The target, an immunity protein 35 domain-containing protein from Agromyces: MLTLDEARAAFDRYAAREPLLIEGTLYVHRWYEDDSDYLPVWGAREFYVDDDHSYARWDQRVVFIDKRTGEVRLEFMPDHLDKIDAMTPVDERR

The starting design, an 83-residue minibinder: MRLKKGRVYRVVLIQVDGKLTEELAVEDVRIDEDGNRYYVVRIFGKENEIYLFELKSGTRLIEIVMENGISYFPKVLSIEVIQ

Predicted structure:
Amino acid sequence: MLTLDEARAAFDRYAAREPLLIEGTLYVHRWYEDDSDYLPVWGAREFYVDDDHSYARWDQRVVFIDKRTGEVRLEFMPDHLDKIDAMTPVDERR
Amino acid sequence: MRLKKGRVYRVVLIQVDGKLTEELAVEDVRIDEDGNRYYVVRIFGKENEIYLFELKSGTRLIEIVMENGISYFPKVLSIEVIQ
Repeated sequence: MLTLDEARAAFDRYAAREPLLIEGTLYVHRWYEDDSDYLPVWGAREFYVDDDHSYARWDQRVVFIDKRTGEVRLEFMPDHLDKIDAMTPVDERR
Repeated sequence: MRLKKGRVYRVVLIQVDGKLTEELAVEDVRIDEDGNRYYVVRIFGKENEIYLFELKSGTRLIEIVMENGISYFPKVLSIEVIQ
């Protein structure tokens, strides 16, 4: 099973290959998980830290990172609302 | 167009699977720390915490906050007063 640090590395590699549609500075606000996947909540630092709503991400894309394999799957959030709503925050103090 | 507290609007939202028409009630008008106006809204049939923003581009976004704190942001295609 991937650790949170391994999932961060997987996301960083994914983000280096794929143009993420954000205005501003790429920032991962929080990590969520369920039994199968990690979910990074990412967007602009200007939105999450500075409370500037003009930097809100609107493309509705998410990635799930498989805990067994590290596979990063690009998905459309409204297709997965029940799964996402059931996910819980990861303790990131480690 | 400015929205007003206590008014009800018909909104058309853009999602990947097409357009969705909703009825939106404005519950509050707020000013953020930078002086920008935004709205606390309710959408009929949803119990979510919901906000409406107008971006500098003129695009309007709705933020729908899920119970676990994750948000998603459908775009507003059009908005018309009903009441």

The site combined a hydrophobic patch (target Y32, V41, V62, M77, L81 and I84), bordered by acidic D82 and D85, with a loop carrying target H53, W58 and Q60. At the start, binder M66, I70 and Y72 covered the patch, binder N68 hydrogen-bonded to the target backbone beside it, and binder F73 and K75 lay against the loop. All structures and binding outcomes here were predicted by computer, and none was measured.

## Candidate 1: P74→I

Binder P74, in strand 6, only grazed target Q60. For the P74→I variant, the predicted strength of binding grew, and it became the parent sequence.

I74 found no lasting contact of its own, but its neighbour F73 gained a backbone hydrogen bond to target Q60, and binder F53 met target A56. Proline disrupts strand geometry while β-branched isoleucine favors it, so the benefit probably came through the backbone.

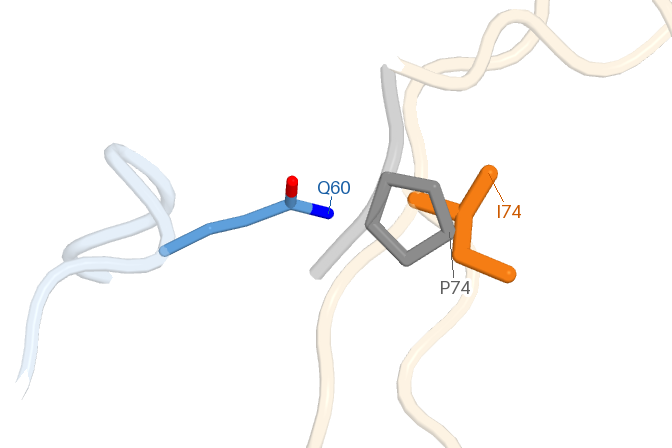
P74→I beside target Q60, with the old side chain in gray, the new one in orange and the target in blue. Throughout, dashed lines are the polar contacts of just the one model drawn; the description keeps to bonds found in a majority of the models.

## Candidate 2: E67→K + I74→F

Binder E67, in a loop, brushed target D85, while I74 had no regular partner. Introducing E67→K + I74→F gave an improvement in predicted binding, and both replacements were carried forward.

K67 rested against target D85 and made a backbone hydrogen bond to it, and F74 leaned on target Q60. Binder residues 14 to 16 also picked up contacts. Swapping a negative charge for a positive one beside an aspartate plausibly helped, though neither replacement was tested alone.

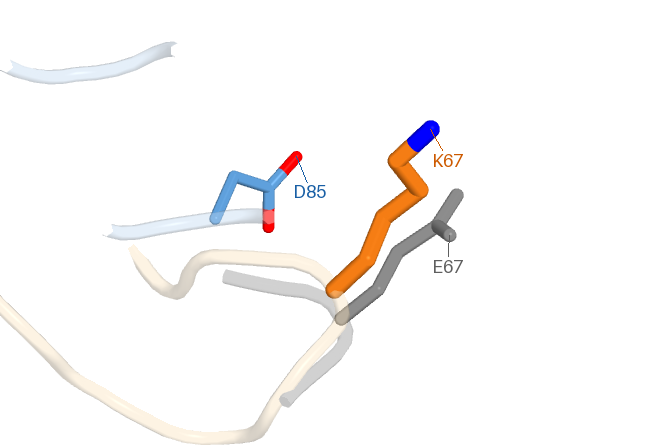
E67→K beside target D85.

## Candidate 3: E63→Q + I70→K + K75→A

Binder E63, in strand 5, skimmed target H53. In strand 6, I70 sat against target Y32, V41 and I84, and K75 against target W58. The variant was predicted to bind far less avidly than the parent sequence and was dropped.

No reliable binding arrangement emerged. Pushing a charged lysine into the hydrophobic patch was a likely cost, but removing the side chain that covered W58 could also have mattered.

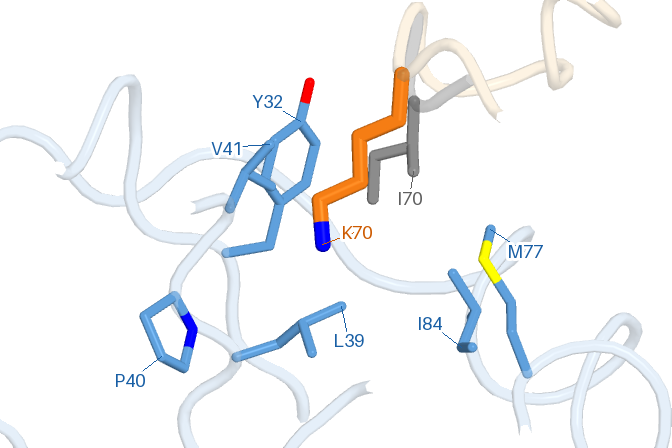
I70→K laid onto the parent's pose, among target Y32, L39, V41, M77 and I84.

## Candidate 4: L55→R

Binder L55, in strand 4, touched target H53 and S54. After L55→R, the binder showed a loss in predicted affinity relative to the parent sequence, so leucine stayed.

The arginine formed a salt bridge with target E23 and a hydrogen bond to the backbone of target S54. Meanwhile, binder I14 and Q15 let go of target W58 and F76. New polar bonds must repay the cost of shedding water, and these perhaps could not also offset the lost packing.

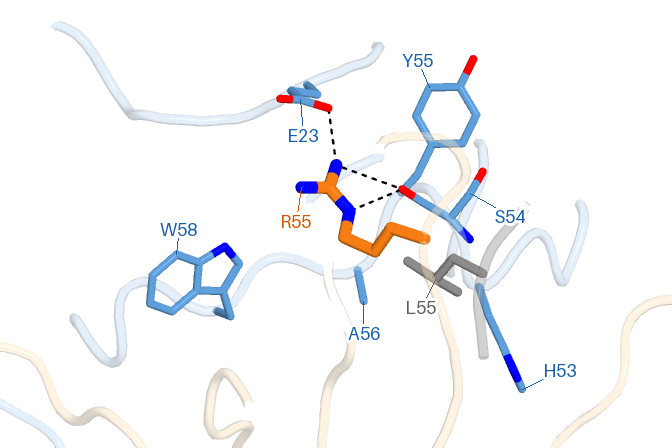
L55→R with target E23, H53 and S54.

## Candidate 5: F53→H + F73→E + F74→V

Binder F53, in strand 4, touched target H53. F73 lay against target F47, A56, R57 and W58 and made a backbone hydrogen bond to Q60, which F74 also touched. Relative to the parent sequence, these replacements strengthened the modelled association with the target, and all were kept.

The binder shifted, moving Y72 off target L81 and onto V62 and I84. Binder H53 had no stable contact, E73 touched target F47 and hydrogen-bonded to target H53, and V74 met target W58 and Q60. Smaller side chains may have let strand 6 seat better, but no single replacement could be credited.

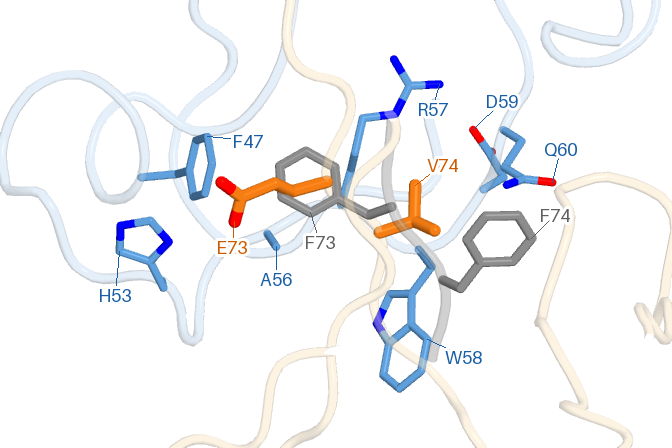
F73→E + F74→V with target F47, H53, W58 and Q60.

## Candidate 6: E22→D

Binder E22, in strand 2, made only glancing contact with target Q60, F76 and P78. The binder with E22→D was a far weaker predicted hit than the parent sequence and was set aside.

D22 held no consistent contact. Binder Q15 gained a hydrogen bond to target Q60, and Y72 left target V62 and I84. The contacts did not readily explain why shortening a peripheral side chain by one carbon cost so much.

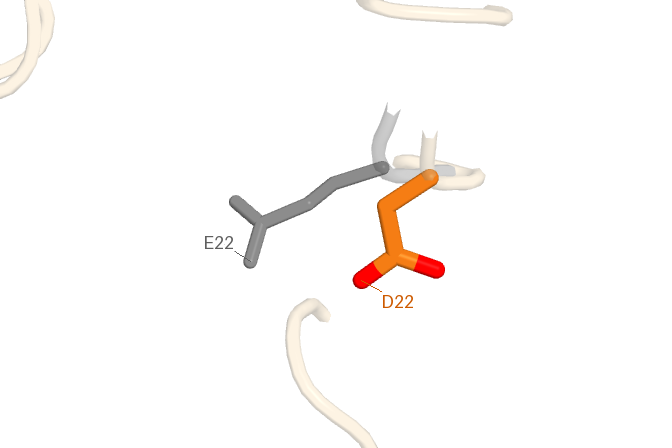
E22→D with the old binder laid onto the new pose and no target residue near enough to draw.

## Candidate 7: V74→Y

Binder V74 rested on target W58 and Q60. For the V74→Y variant, the computed strength of binding shrank, and valine was retained.

Tyrosine kept Q60 but lost W58, and the binder moved. Its Y72 slid from target V62 and I84 back to L81, and E73 traded packing against target F47 for a backbone hydrogen bond to Q60. The large ring apparently did not fit the parent's arrangement.

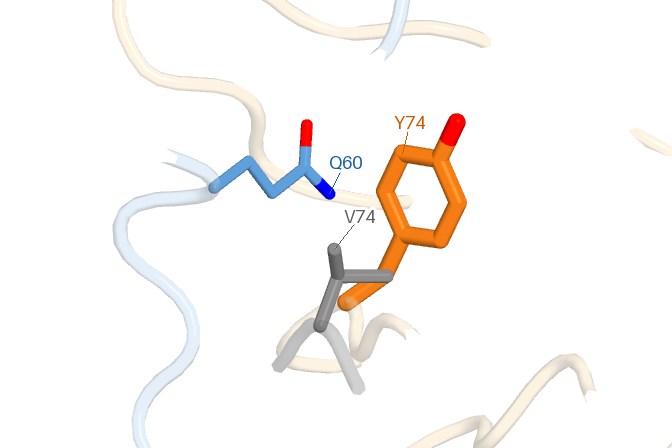
V74→Y beside target Q60, with the old binder laid onto the new pose.

## Candidate 8: L20→E + I70→A + K75→Y

Binder L20, in strand 2, touched target F76, and I70 touched target Y32 and V41. In this parent, K75 formed a salt bridge with target E23, hydrogen-bonded to the backbone at S54 and R57, and lay along A56 and W58. Introducing these replacements brought a decline in predicted binding, and none was kept.

E20 lost F76, A70 held Y32 but no longer reached V41, and Y75 retained only W58. Each position gave something up, so the cost may have been shared.

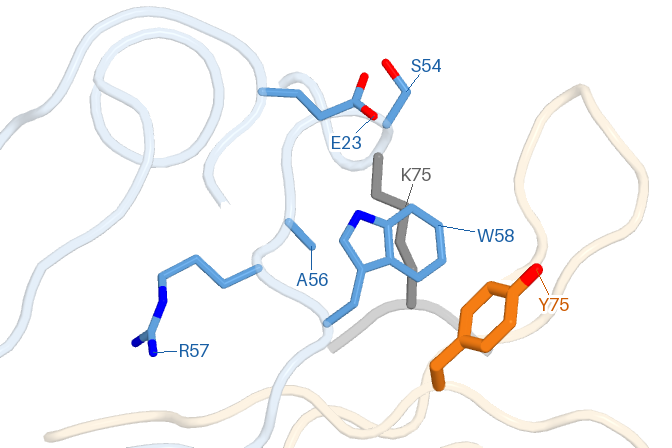
K75→Y with target E23, S54, A56, R57 and W58.

## Candidate 9: Q15→V

Binder Q15, in strand 1, touched target D59 and hydrogen-bonded to the backbone of Q60. The Q15→V variant was expected to bind much less avidly than the parent sequence and was discarded.

Valine settled against target F76, while binder Y72 exchanged target V62 and I84 for L81, and I70 lost target V41. A valine side chain cannot hydrogen-bond, so glutamine's reach and polar tip may have helped position the binder.

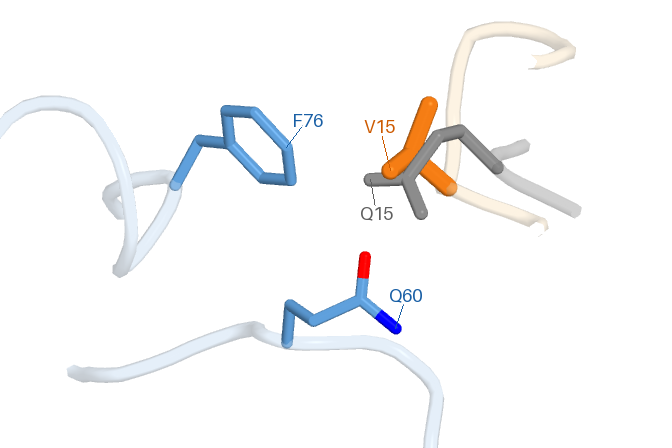
Q15→V near target Q60 and F76, with the old binder laid onto the new pose.

## Candidate 10: V74→M

This replacement put a long, flexible side chain where binder V74 met target W58 and Q60. After V74→M, the binder showed a loss in modelled affinity, leaving the parent sequence unchanged.

Like tyrosine, methionine touched only Q60, and the binder shifted so that Y72 returned to target L81. A compact, β-branched residue seemed to suit this parent, although phenylalanine had been accommodated in an earlier one.

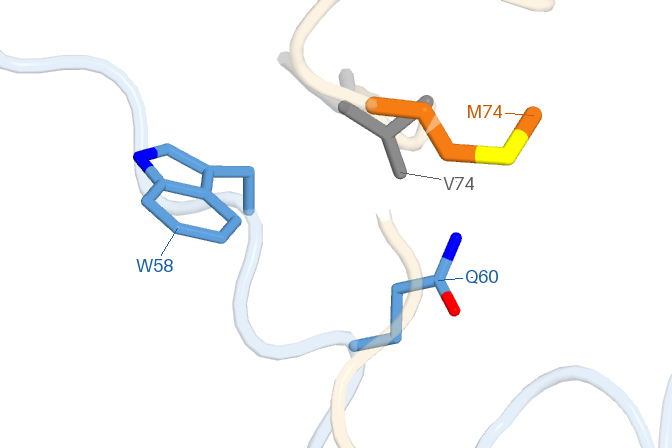
V74→M near target W58 and Q60, with the old binder laid onto the new pose.

## Candidate 11: E22→D + L61→I

Binder E22 lay at the fringe of target Q60, F76 and P78, and L61, in strand 5, touched target A56. Relative to the parent sequence, the pair greatly weakened the predicted association and was not adopted.

Neither new residue kept a dependable contact. E22→D had caused a large drop alone and may have been enough here, which left the effect of L61→I unclear.

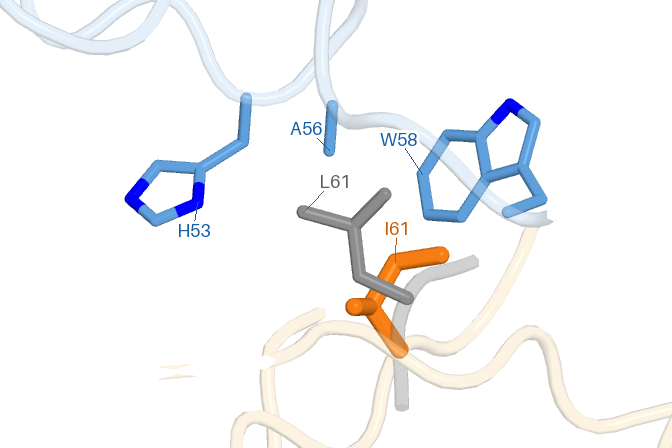
L61→I near target H53, A56 and W58.

## Candidate 12: I14→Y + Q15→M + N68→V

In strand 1, binder I14 touched target W58, and Q15 engaged target D59 and Q60. Binder N68 nestled against target Y32 and D85, hydrogen-bonding to Y32 and to the backbone of I84 and M87. The binder with these replacements was a much weaker computed hit than the parent sequence and was dropped.

It could not be placed on the target with confidence. Losing the amide side chains at 15 and 68 was a plausible cause, though extra bulk at 14 may have contributed.

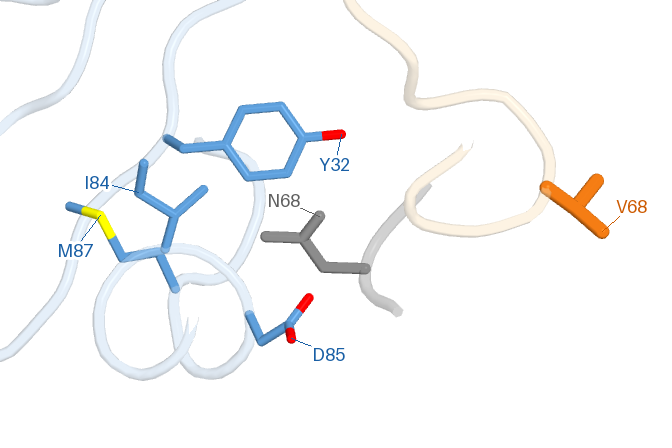
N68→V laid onto the parent's pose, with target Y32, I84, D85 and M87.

## Candidate 13: Q15→E + K67→P + E73→F

Binder Q15 hydrogen-bonded to target Q60, K67 to target D85, and E73 to target H53. For this variant, the predicted strength of binding shrank sharply, so the parent sequence stood.

In a shifted pose, E15 had no firm partner, perhaps repelled by target D59. P67 still touched D85 but lost the backbone hydrogen bond, consistent with proline's missing amide hydrogen. F73 regained target A56, W58 and Q60, while Y72 left target V62 and I84. These effects could not be separated.

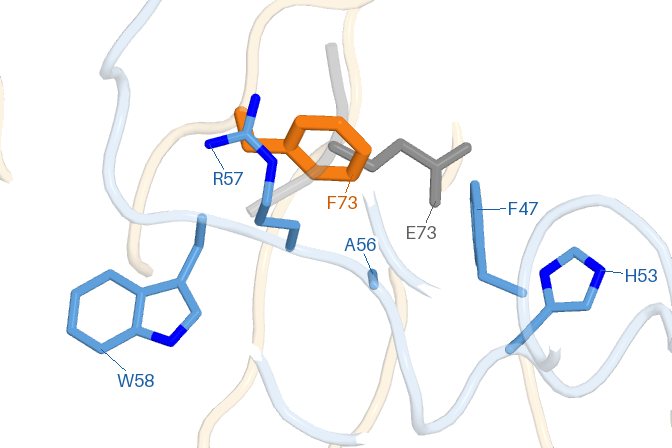
E73→F with target F47, H53, A56, R57 and W58.

## Candidate 14: K75→R

Binder K75 ran along target A56 and W58, bonding to E23 and to the backbone at S54 and R57. Introducing K75→R produced a steep decline in predicted binding, and lysine remained.

The variant had no trustworthy pose to inspect. Since the charge was unchanged, arginine's longer side chain and broad, flat tip may have fitted the target loop poorly.

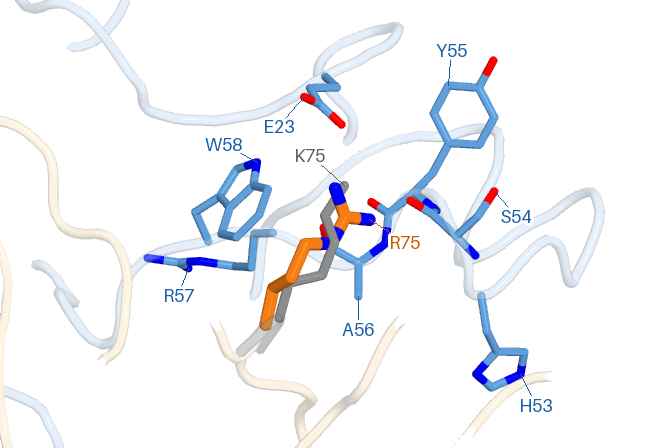
K75→R laid onto the parent's pose, with target E23 and residues H53 to W58.

## Candidate 15: E22→Y + N68→K

Binder E22 lightly touched target Q60, F76 and P78, while N68 hydrogen-bonded to target Y32, I84 and M87. The variant was predicted to bind far less avidly than the parent sequence and was not kept.

Its placement was too uncertain to assign contacts. Lysine probably could not reproduce asparagine's short-range hydrogen bonds, but position 22 had also proved sensitive, so either replacement might have been responsible.

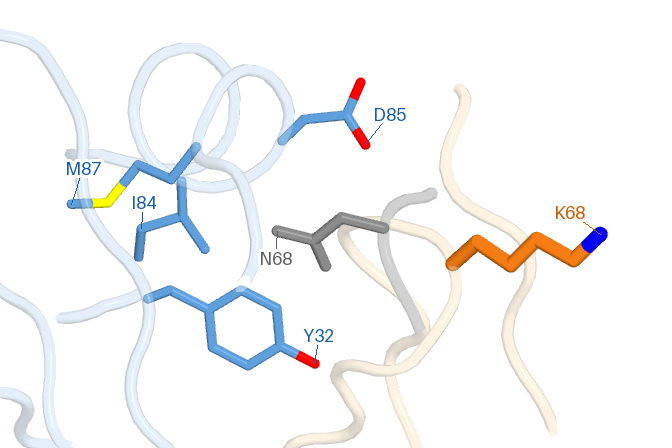
N68→K with target Y32, I84, D85 and M87.

## Candidate 16: N48→K

Binder N48, in strand 4, hydrogen-bonded to target D85. After N48→K, the binder showed a gain in predicted affinity over the parent sequence, and the replacement was kept.

K48 formed a salt bridge with D85 and lay against target L81, while binder I14 gained a backbone hydrogen bond to target Q60. Lysine likely suited this edge of the patch by offering a hydrocarbon stem to the leucine and a positive tip to the aspartate.

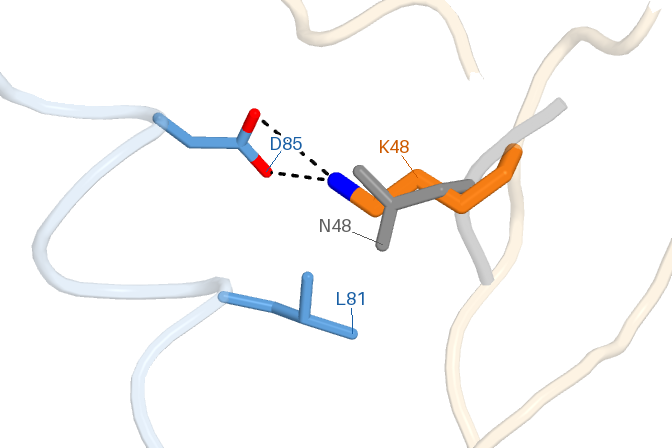
N48→K with target L81 and D85.

## The resulting design

Candidate 16 was the best overall, with far stronger predicted binding than the start. It carried N48→K + F53→H + E67→K + F73→E + P74→V.

Its sequence: MRLKKGRVYRVVLIQVDGKLTEELAVEDVRIDEDGNRYYVVRIFGKEKEIYLHELKSGTRLIEIVMKNGISYEVKVLSIEVIQ

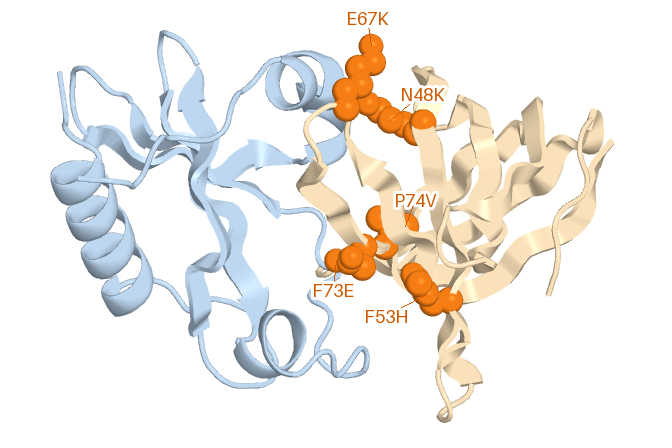
The final complex, with the target in pale blue, the binder in pale orange and side chains that differ from the start as orange spheres.

## What this target wants from a binder

The predictions favored hydrophobic cover for the patch: binder M66 on target L81 and I84, I70 on Y32 and V41, and Y72 on V62, M77 and I84. Along the acidic border they favored lysines, with binder K46 pairing with target D82, and K48 and K67 meeting D85. Nearby, asparagine at binder position 68 supplied hydrogen bonds to the target backbone.

Facing target W58 and Q60, the preferred binder had isoleucine at 14, compact valine at 74 and lysine at 75, where even arginine fared badly. Glutamate at 73 met target F47 and A56, although its contribution was never isolated. The predictions also favored keeping binder Q15, L55 and, for unclear reasons, E22.

They argued against proline at 74, and against tyrosine or methionine in place of valine there. Replacing N68 or I70 also looked risky, though this was tried only in combination. Conservative replacements were not automatically safe, and a new salt bridge did not guarantee better predicted binding.